A nanobody against a stress-response A/B barrel protein

The chemical problem at this site was how to cover a mostly helical surface on which hydrophobic side chains lay among histidines, asparagines and charged residues, with a few strand residues alongside. Burying nonpolar surface is generally favorable, but every polar group taken out of water along with it needs a new partner. The target was a stress-response A/B barrel domain-containing protein from Gammaproteobacteria, and the binder was a nanobody. All structures and binding effects described here were computed, and none has been checked by experiment.

Target sequence: MLGKNNLIAHQVFFTFKDGINWDSEKAILAEKVTLNHINEISEIKGWFCGRSTVDRKQSVDFSLIGYFESYEDLNIYINHADHVKGAVLWKEISTWTVSDIIIDKNKLINFAQLIGK

Starting nanobody: QVQLQESGGGLVQPGGSLRLSCAASGYLSGDQMMNWVRQAPGEGREWVSGIFRKDGTTAYADSVKGRFTIARDNVKNTLYLLMDSLKSDDTAVYYCARFESVDDWSGFDLYWGQGTQVTVSS

Predicted complex (target, then binder):
């Protein structure tokens, strides 16, 4: 179990396969389903995702960050039906890489101060 | 590592029934959802149903609720999909699918088998 002040930041970076772009209906559907995970999966405690705004060799096409209170909750998310629904769509059109990091909830207070909260 | 083999597909008339099977070999320990996924001609793959291996909790896509039943046999490492009241829209290749399972979950790759064809034709 993580310490009480820690979160897991689950980060996924998607790169489209050849012939796929944001005009593709499959890409738009995958995006829509992924954006909606926060509404279906209660274990997600924070959710950011979006299309890359840059187009460089090192760029990806879409990325997400999900915040979880434990590895048990992350595992529930991974195996949740709504997540699998999204993963099926992404698997057909992309490859992805994952980076999970542990963050201190107290460092998120600095972000709230930055945006005037 | 994990190998998935679907079977039981075939040609059936609308209103008919089929039972699909998925034989899994390799390591199948841990808490995972085992899934059925389908791909209709000219379309992307669509999640159909899943069953949580540990406690048997099930979930269904709205398009199949009330008509399809997912089941598993943990002794045989077999996943089933009982399909009733089949419609032409159910015509697809059906795959069983899962994330790679290790006890401490170190991977996030999704695997599926070769698929089995279901054709619902009037």
């Amino acid at each position: 179990m993580l310490g009480k002040n820690n979160l897991i930041a689950h980060q996924v970076f998607f790169t489209f396969k050849d012939g796929i772009n944001w005009d593709s209906e499959k890409a738009i559907l995958a995006e829509k389903v992924t954006l909606n995970h926060i509404n279906e999966i209660s274990e997600i405690k924070g959710w950011f995702c979006g299309r890359s705004t840059v187009d460089r060799k090192q760029s990806v096409d879409f990325s997400l960050i999900g915040y979880f209170e434990s590895y048990e909750d992350l595992n529930i998310y991974i195996n949740h039906a709504d997540h699998v629904k999204g993963a099926v769509l992404w698997k057909e059109i992309s490859t992805w890489t994952v980076s999970d990091i542990i963050i201190d909830k107290n460092k998120l207070i600095n972000f709230a101060q930055l945006i005037g909260k | 590592q994990v190998q998935l083999q679907e079977s039981g597909g075939g040609l059936v008339q609308p209103g008919g029934s089929l039972r699909l099977s998925c034989a899994a070999s390799g390591y199948l320990s841990g808490d995972q959802m085992m899934n059925w996924v389908r791909q209709a001609p000219g379309e992307g793959r669509e999640w159909v149903s899943g069953i949580f291996r540990k406690d048997g909790t099930t979930a269904y896509a709205d398009s199949v609720k009330g008509r399809f039943t997912i089941a598993r046999d943990n002794v045989k490492n077999t996943l089933y999909l009982l399909m009733d009241s089949l419609k032409s829209d159910d015509t697809a290749v059906y795959y069983c699918a899962r994330f790679e399972s290790v006890d401490d979950w170190s991977g996030f790759d999704l695997y599926w088998g070769q698929g089995t064809q279901v054709t619902v034709s009037s």

Residues are numbered sequentially along each chain, with no antibody numbering scheme. Each step made one mutation in the incumbent, the best design up to that point.

Step 1, A59→Y in CDR2, was predicted to be harmless but no real help. The alanine had only grazed target A81, whereas the tyrosine rested against it, and binder M33 picked up a contact with target H80. The added packing apparently counted for little, and the starting design remained the incumbent.

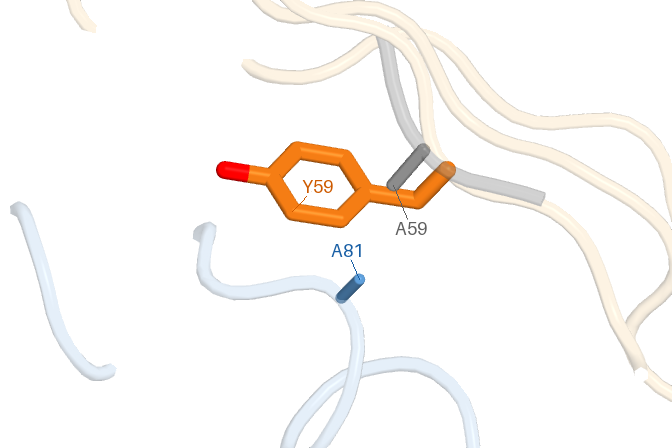
The A59→Y mutation beside target A81, with the old side chain in gray, the new one in orange and the target in blue. These views use one predicted model apiece and draw its polar contacts as dashes; the description keeps to bonds found in a majority of the models.

With N35→R in CDR1, computed binding went down. The asparagine had sat against target V84, and the arginine variant could not be placed on the target with confidence. A long, charged side chain was probably a poor neighbor for that valine. N35 stayed.

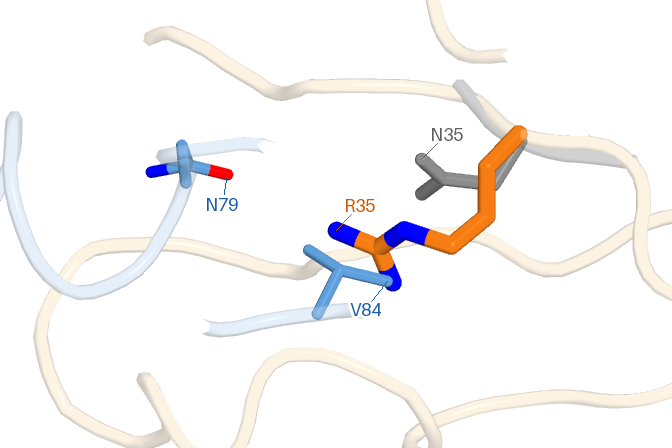
N35→R near target N79 and V84, with the variant laid onto the earlier design's pose.

N35→V, at the same position, was also expected to reduce affinity and was dropped. Valine might seem a natural partner for target V84, yet this variant had no reliable binding mode either. Taken together, the two mutations suggested that the particular shape or polar amide of asparagine mattered, although its contact with V84 did not reveal how.

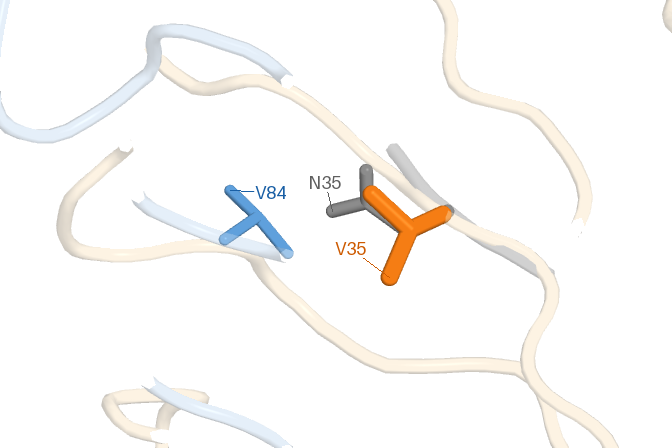
N35→V beside target V84, with the variant superimposed on the earlier design's pose.

Step 4 made F52→N in CDR2, which was predicted to be helpful. The phenylalanine had only brushed target N79, and the asparagine made no consistent contact, so the interface did not explain the gain. Exchanging an underused hydrophobic ring for a small polar group may have suited an exposed position. This variant became the incumbent.

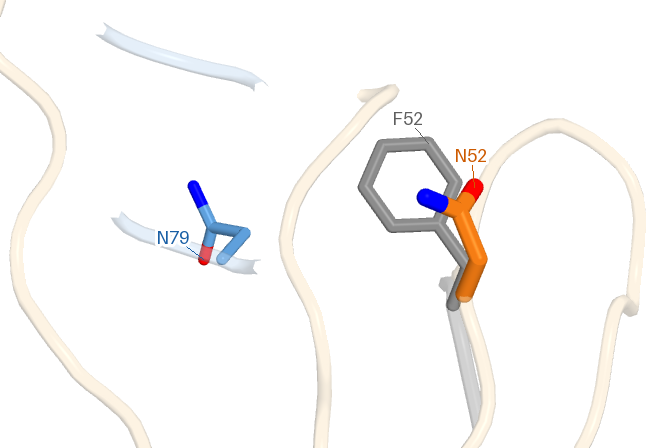
F52→N shown with target N79.

M33→L in CDR1 sent computed binding sharply down. The methionine had lain against target N79 and A81 and formed a backbone hydrogen bond with N79, while the leucine variant gave no trustworthy complex. Both side chains are hydrophobic and similar in size, but branched leucine may not have fitted where a slender, flexible methionine could. M33 was retained.

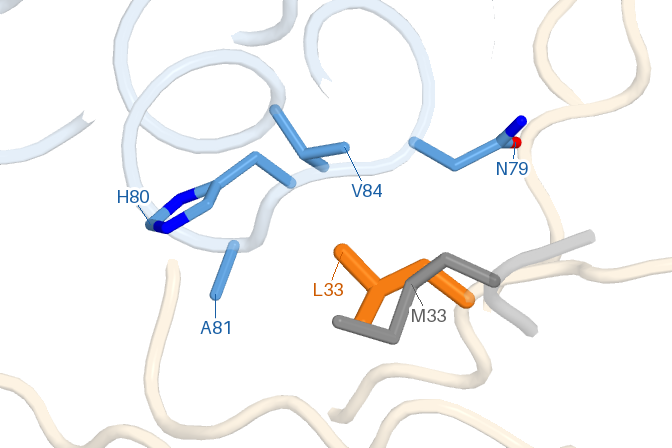
M33→L with target N79, H80, A81 and V84.

The variant carrying D31→S, also in CDR1, was expected to be a weaker binder. D31 had made a backbone hydrogen bond to target N79 in the starting design, but in the incumbent it only skimmed N75 and N79. Serine kept a marginal contact with N79, and binder Q32 gained a backbone hydrogen bond to that residue. These small changes did not account for the decline, and the aspartate stayed.

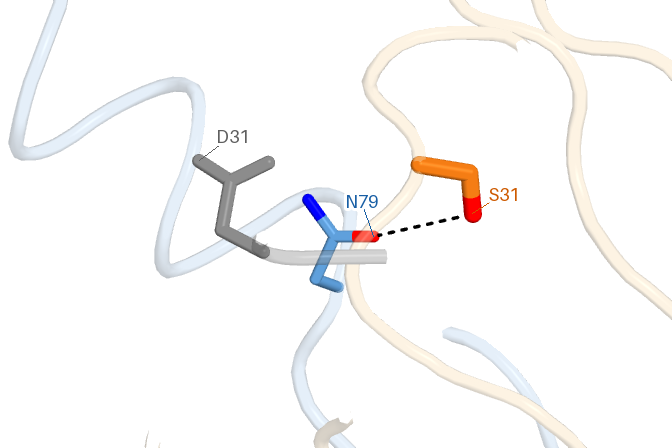
D31→S near target N79, with the old binder laid onto the new pose.

Step 7, F99→W in CDR3, was predicted to be harmful. The phenylalanine had nestled among target I78, H83, A87 and W96. Tryptophan kept H83 and A87, reached V84 and hydrogen-bonded to the backbone of I78, but no longer packed against I78 or W96. The nanobody also shifted, and its F108 lost both a contact with target V98 and a backbone hydrogen bond to target W96. Making room for the larger ring seemed to cost more than the new hydrogen bond returned, and F99 was kept.

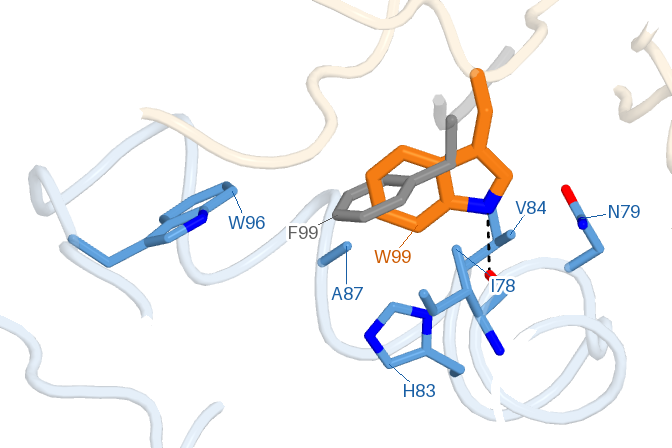
F99→W among target I78, N79, H83, V84, A87 and W96.

Further along CDR3, D109→T was expected to reduce affinity greatly. The aspartate had formed a salt bridge with target K91, and with threonine the model found no dependable pose. A neutral hydroxyl cannot balance a lysine's positive charge, so loss of the ion pair was the likely cause. The mutation was discarded.

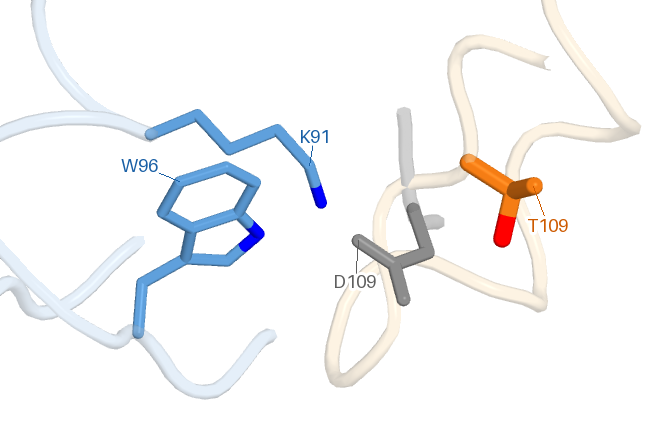
D109→T with target K91 and W96.

Next door, L110→Y made computed binding fall steeply. The leucine had made a hydrophobic contact with target V88, whereas the placement of the tyrosine variant was uncertain. A longer, rigid ring with a polar tip plausibly could not be accommodated against this helix. The incumbent kept its leucine.

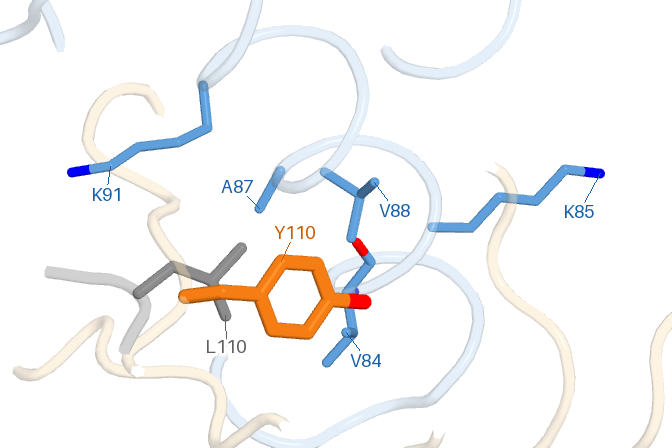
L110→Y near target V84, K85, A87, V88 and K91, with the variant laid onto the earlier design's pose.

Step 10, S101→T in CDR3, left computed binding essentially unchanged. Serine had been just within reach of target N75, and threonine lightly touched both N75 and N79. This peripheral position appeared to have room for an extra methyl group but little use for it, and the mutation was not carried forward.

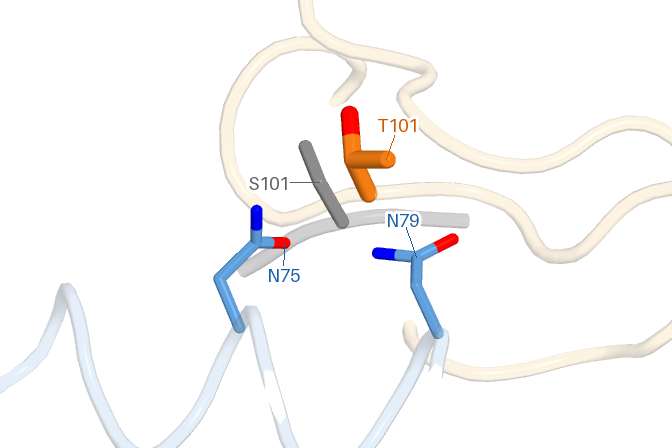
S101→T beside target N75 and N79.

The neighboring mutation E100→T was expected to enhance affinity. The glutamate had made only glancing contact with target I78, and threonine had no persistent partner, but binder F108 now packed against target W96. The benefit was therefore probably indirect: a shorter, uncharged, beta-branched residue may have helped CDR3 settle against the target. The new incumbent carried both F52→N and E100→T.

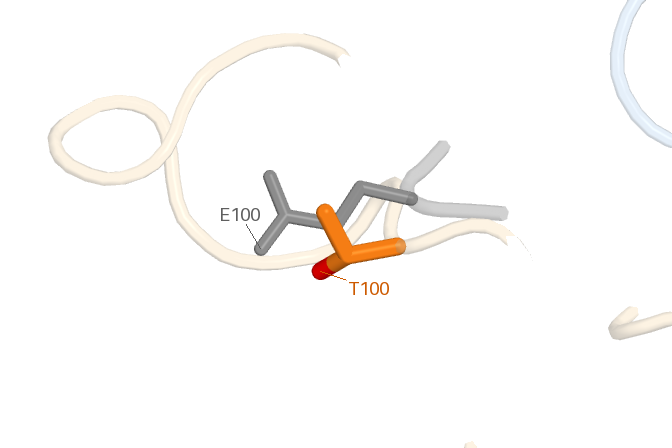
E100→T, with no target residue close enough to be drawn.

With F99→P, computed binding went down. Proline touched target I78, N79 and V84, giving up the phenyl ring's contacts with H83, A87 and W96. Meanwhile binder F108 gained target H83 and lost H10. Proline's short reach probably left the site underfilled, and its constrained backbone may also have altered the loop. The incumbent was unchanged.

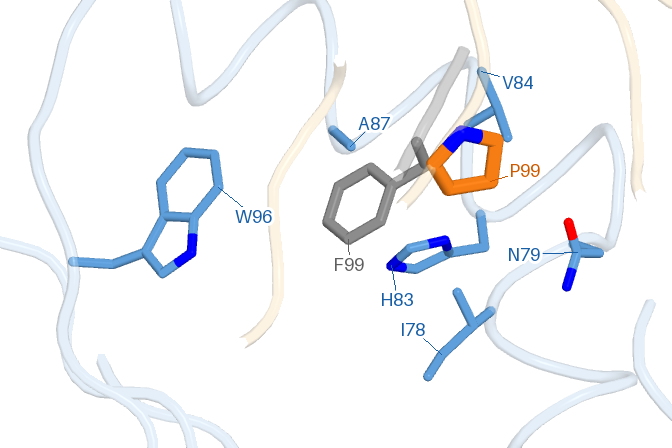
F99→P among target I78, N79, H83, V84, A87 and W96.

Step 13, F108→R in CDR3, was predicted to be very harmful. The phenylalanine had bridged target I78 on a helix and H10, W96 and V98 on the strands, with a backbone hydrogen bond to W96 as well. No convincing complex emerged for the arginine variant, presumably because it brought a charge into largely nonpolar surroundings. It was set aside.

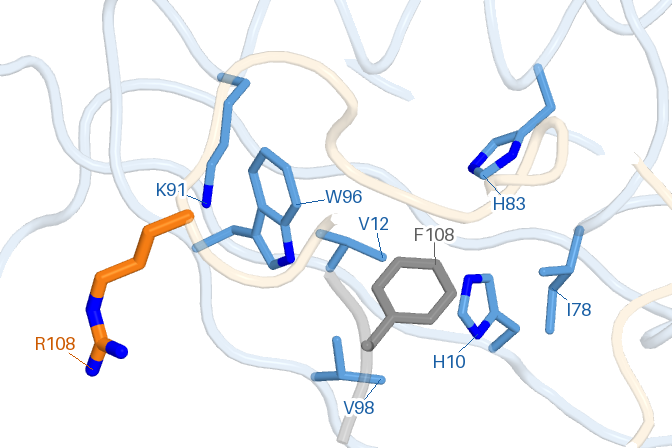
F108→R near target H10, V12, I78, H83, K91, W96 and V98, with the variant superimposed on the earlier design's pose.

D109→S gave what was expected to be a much weaker binder. Like threonine, serine removed the carboxylate that had paired with target K91 and left the binding mode unresolved. Since serine is small and unbranched, threonine's branching was unlikely to explain the earlier result, and the missing charge was the simplest reading of both. D109 stayed.

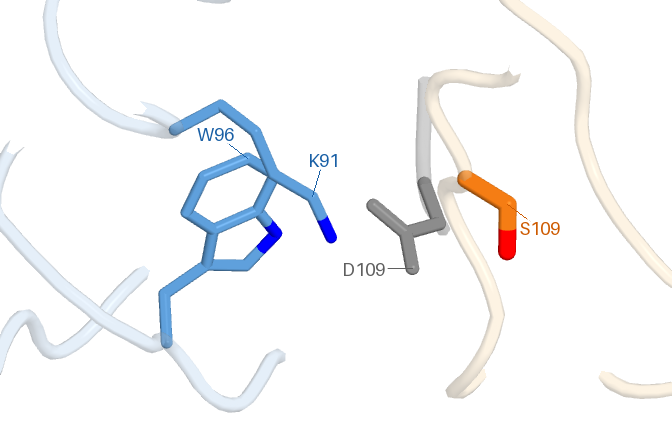
D109→S with target K91 and W96.

In step 15, F108→V drove computed binding far down. Valine preserved the contacts with target I78 and V98 and the backbone hydrogen bond to W96, but it no longer packed against H10 or W96. Binder F99 lost its own contact with W96 too. A small hydrophobic residue could thus hold the backbone interaction while apparently leaving too much space empty, and it was not adopted.

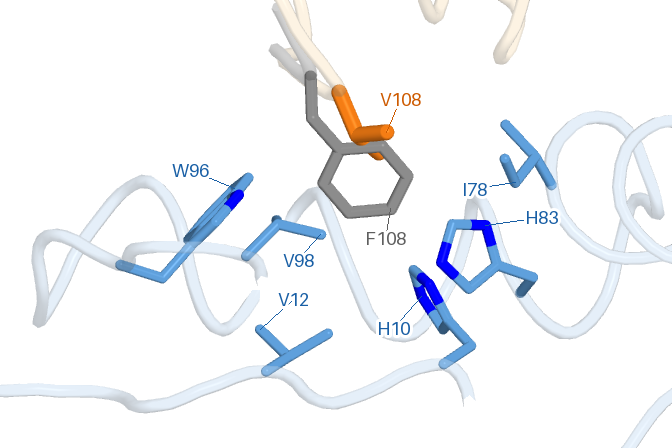
F108→V among target H10, V12, I78, H83, W96 and V98.

F108→L was likewise expected to reduce affinity severely. Although leucine is closer to phenylalanine in size, it held none of the contacts with target H10, I78, W96 or V98 consistently. With arginine and two aliphatic residues all faring badly, the position seemed to call for a broad, flat, uncharged ring. F108 was retained.

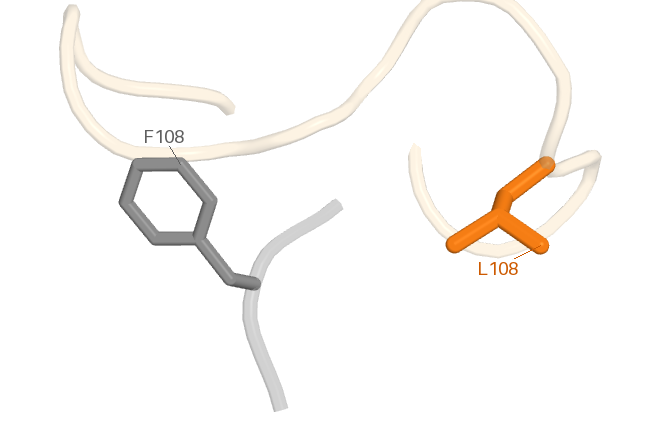
F108→L, with the old binder laid onto the new pose and no target residue near enough to be drawn.

Step 17, F99→Y, was predicted to be strongly harmful and was rejected. Tyrosine still lay against target I78, H83 and A87 but lost W96, as tryptophan and proline had. Its hydroxyl may have been costly to bury without a partner, though the modest change in contacts did not by itself explain so large a drop.

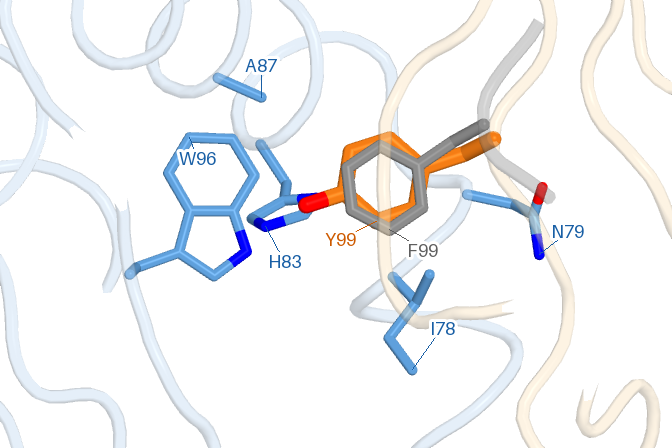
F99→Y among target I78, N79, H83, A87 and W96.

M33→L was then tried in the incumbent that included T100, and computed binding again went down sharply. Methionine had still been resting on target N79 and A81, with its backbone hydrogen bond to N79, and the leucine variant again could not be positioned reliably. The change in CDR3 had not made leucine acceptable here, so M33 stayed.

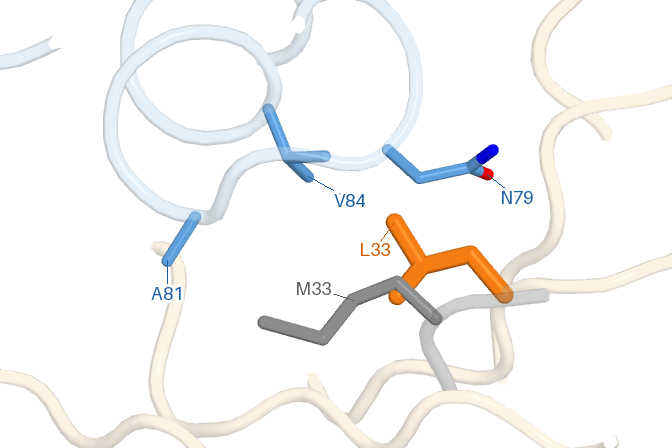
M33→L with target N79, A81 and V84.

With the adjacent mutation M34→T, computed binding went up. M34 had made no regular contact and threonine merely grazed target N79, but the interactions around it changed. Binder M33 gave up its packing against N79 and A81 and its backbone hydrogen bond. In CDR2, N52 came to rest on target H80 and hydrogen-bonded to the backbone of A81, while K54 formed a salt bridge with target E43. The residue at this position usually faces into a nanobody's core, so a smaller one may have let the loops resettle and brought CDR2 into play. The mutation was kept.

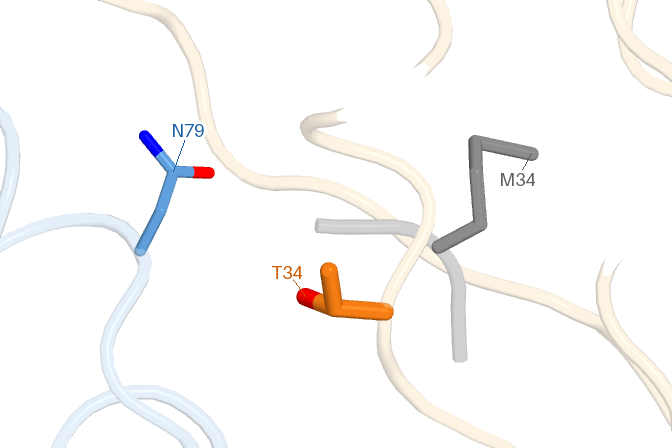
M34→T shown with target N79.

The best design overall therefore carried M34→T, F52→N and E100→T. It was expected to be a far stronger binder than the starting nanobody, and its interface was modeled with confidence.

Final nanobody: QVQLQESGGGLVQPGGSLRLSCAASGYLSGDQMTNWVRQAPGEGREWVSGINRKDGTTAYADSVKGRFTIARDNVKNTLYLLMDSLKSDDTAVYYCARFTSVDDWSGFDLYWGQGTQVTVSS

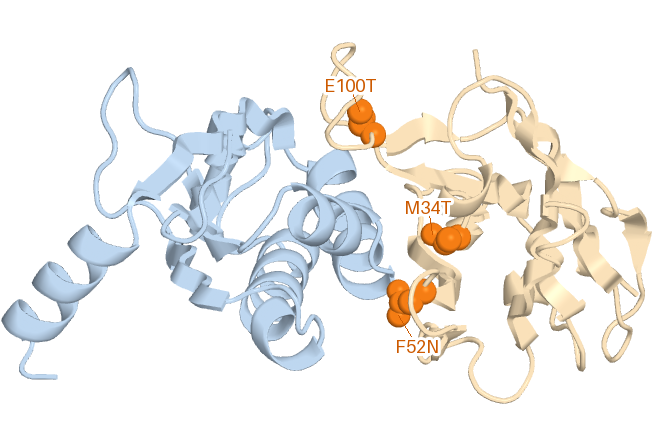
The whole final complex, with the target in pale blue, the binder in pale orange and the side chains that differ from the start as orange spheres.

What the predictions favored against this target was, above all, a CDR3 with two phenylalanines and an acidic residue. Binder F99 fitted among target I78, H83, A87 and W96, while F108 covered H10, I78, W96 and V98 and added a backbone hydrogen bond to W96. Binder D109 supplied a negative charge for target K91, and the aliphatic L110 lay against A87, V88 and K91. The mutations to avoid were enlarging, hydroxylating or removing the aromatic ring at 99, making 108 aliphatic or positively charged, neutralizing 109, and putting tyrosine at 110. Binder V102 and the framework residues V37, R45, W47 and W112 extended the interface along the helices, but were never varied.

Around that core, the predictions preferred asparagine to arginine or valine at binder position 35, against target V84. They also preferred methionine to leucine at 33, although that comparison was made before M33 lost its contacts. In the best design, CDR2 offered polar partners, N52 for target H80 and A81 and K54 for target E43, whereas extra bulk at binder positions 59 and 101 had brought no clear benefit. All the predicted gains came from leaving the closely fitted residues alone and placing smaller, neutral, polar side chains at 34, 52 and 100, where the original residues had made little or no contact with the target.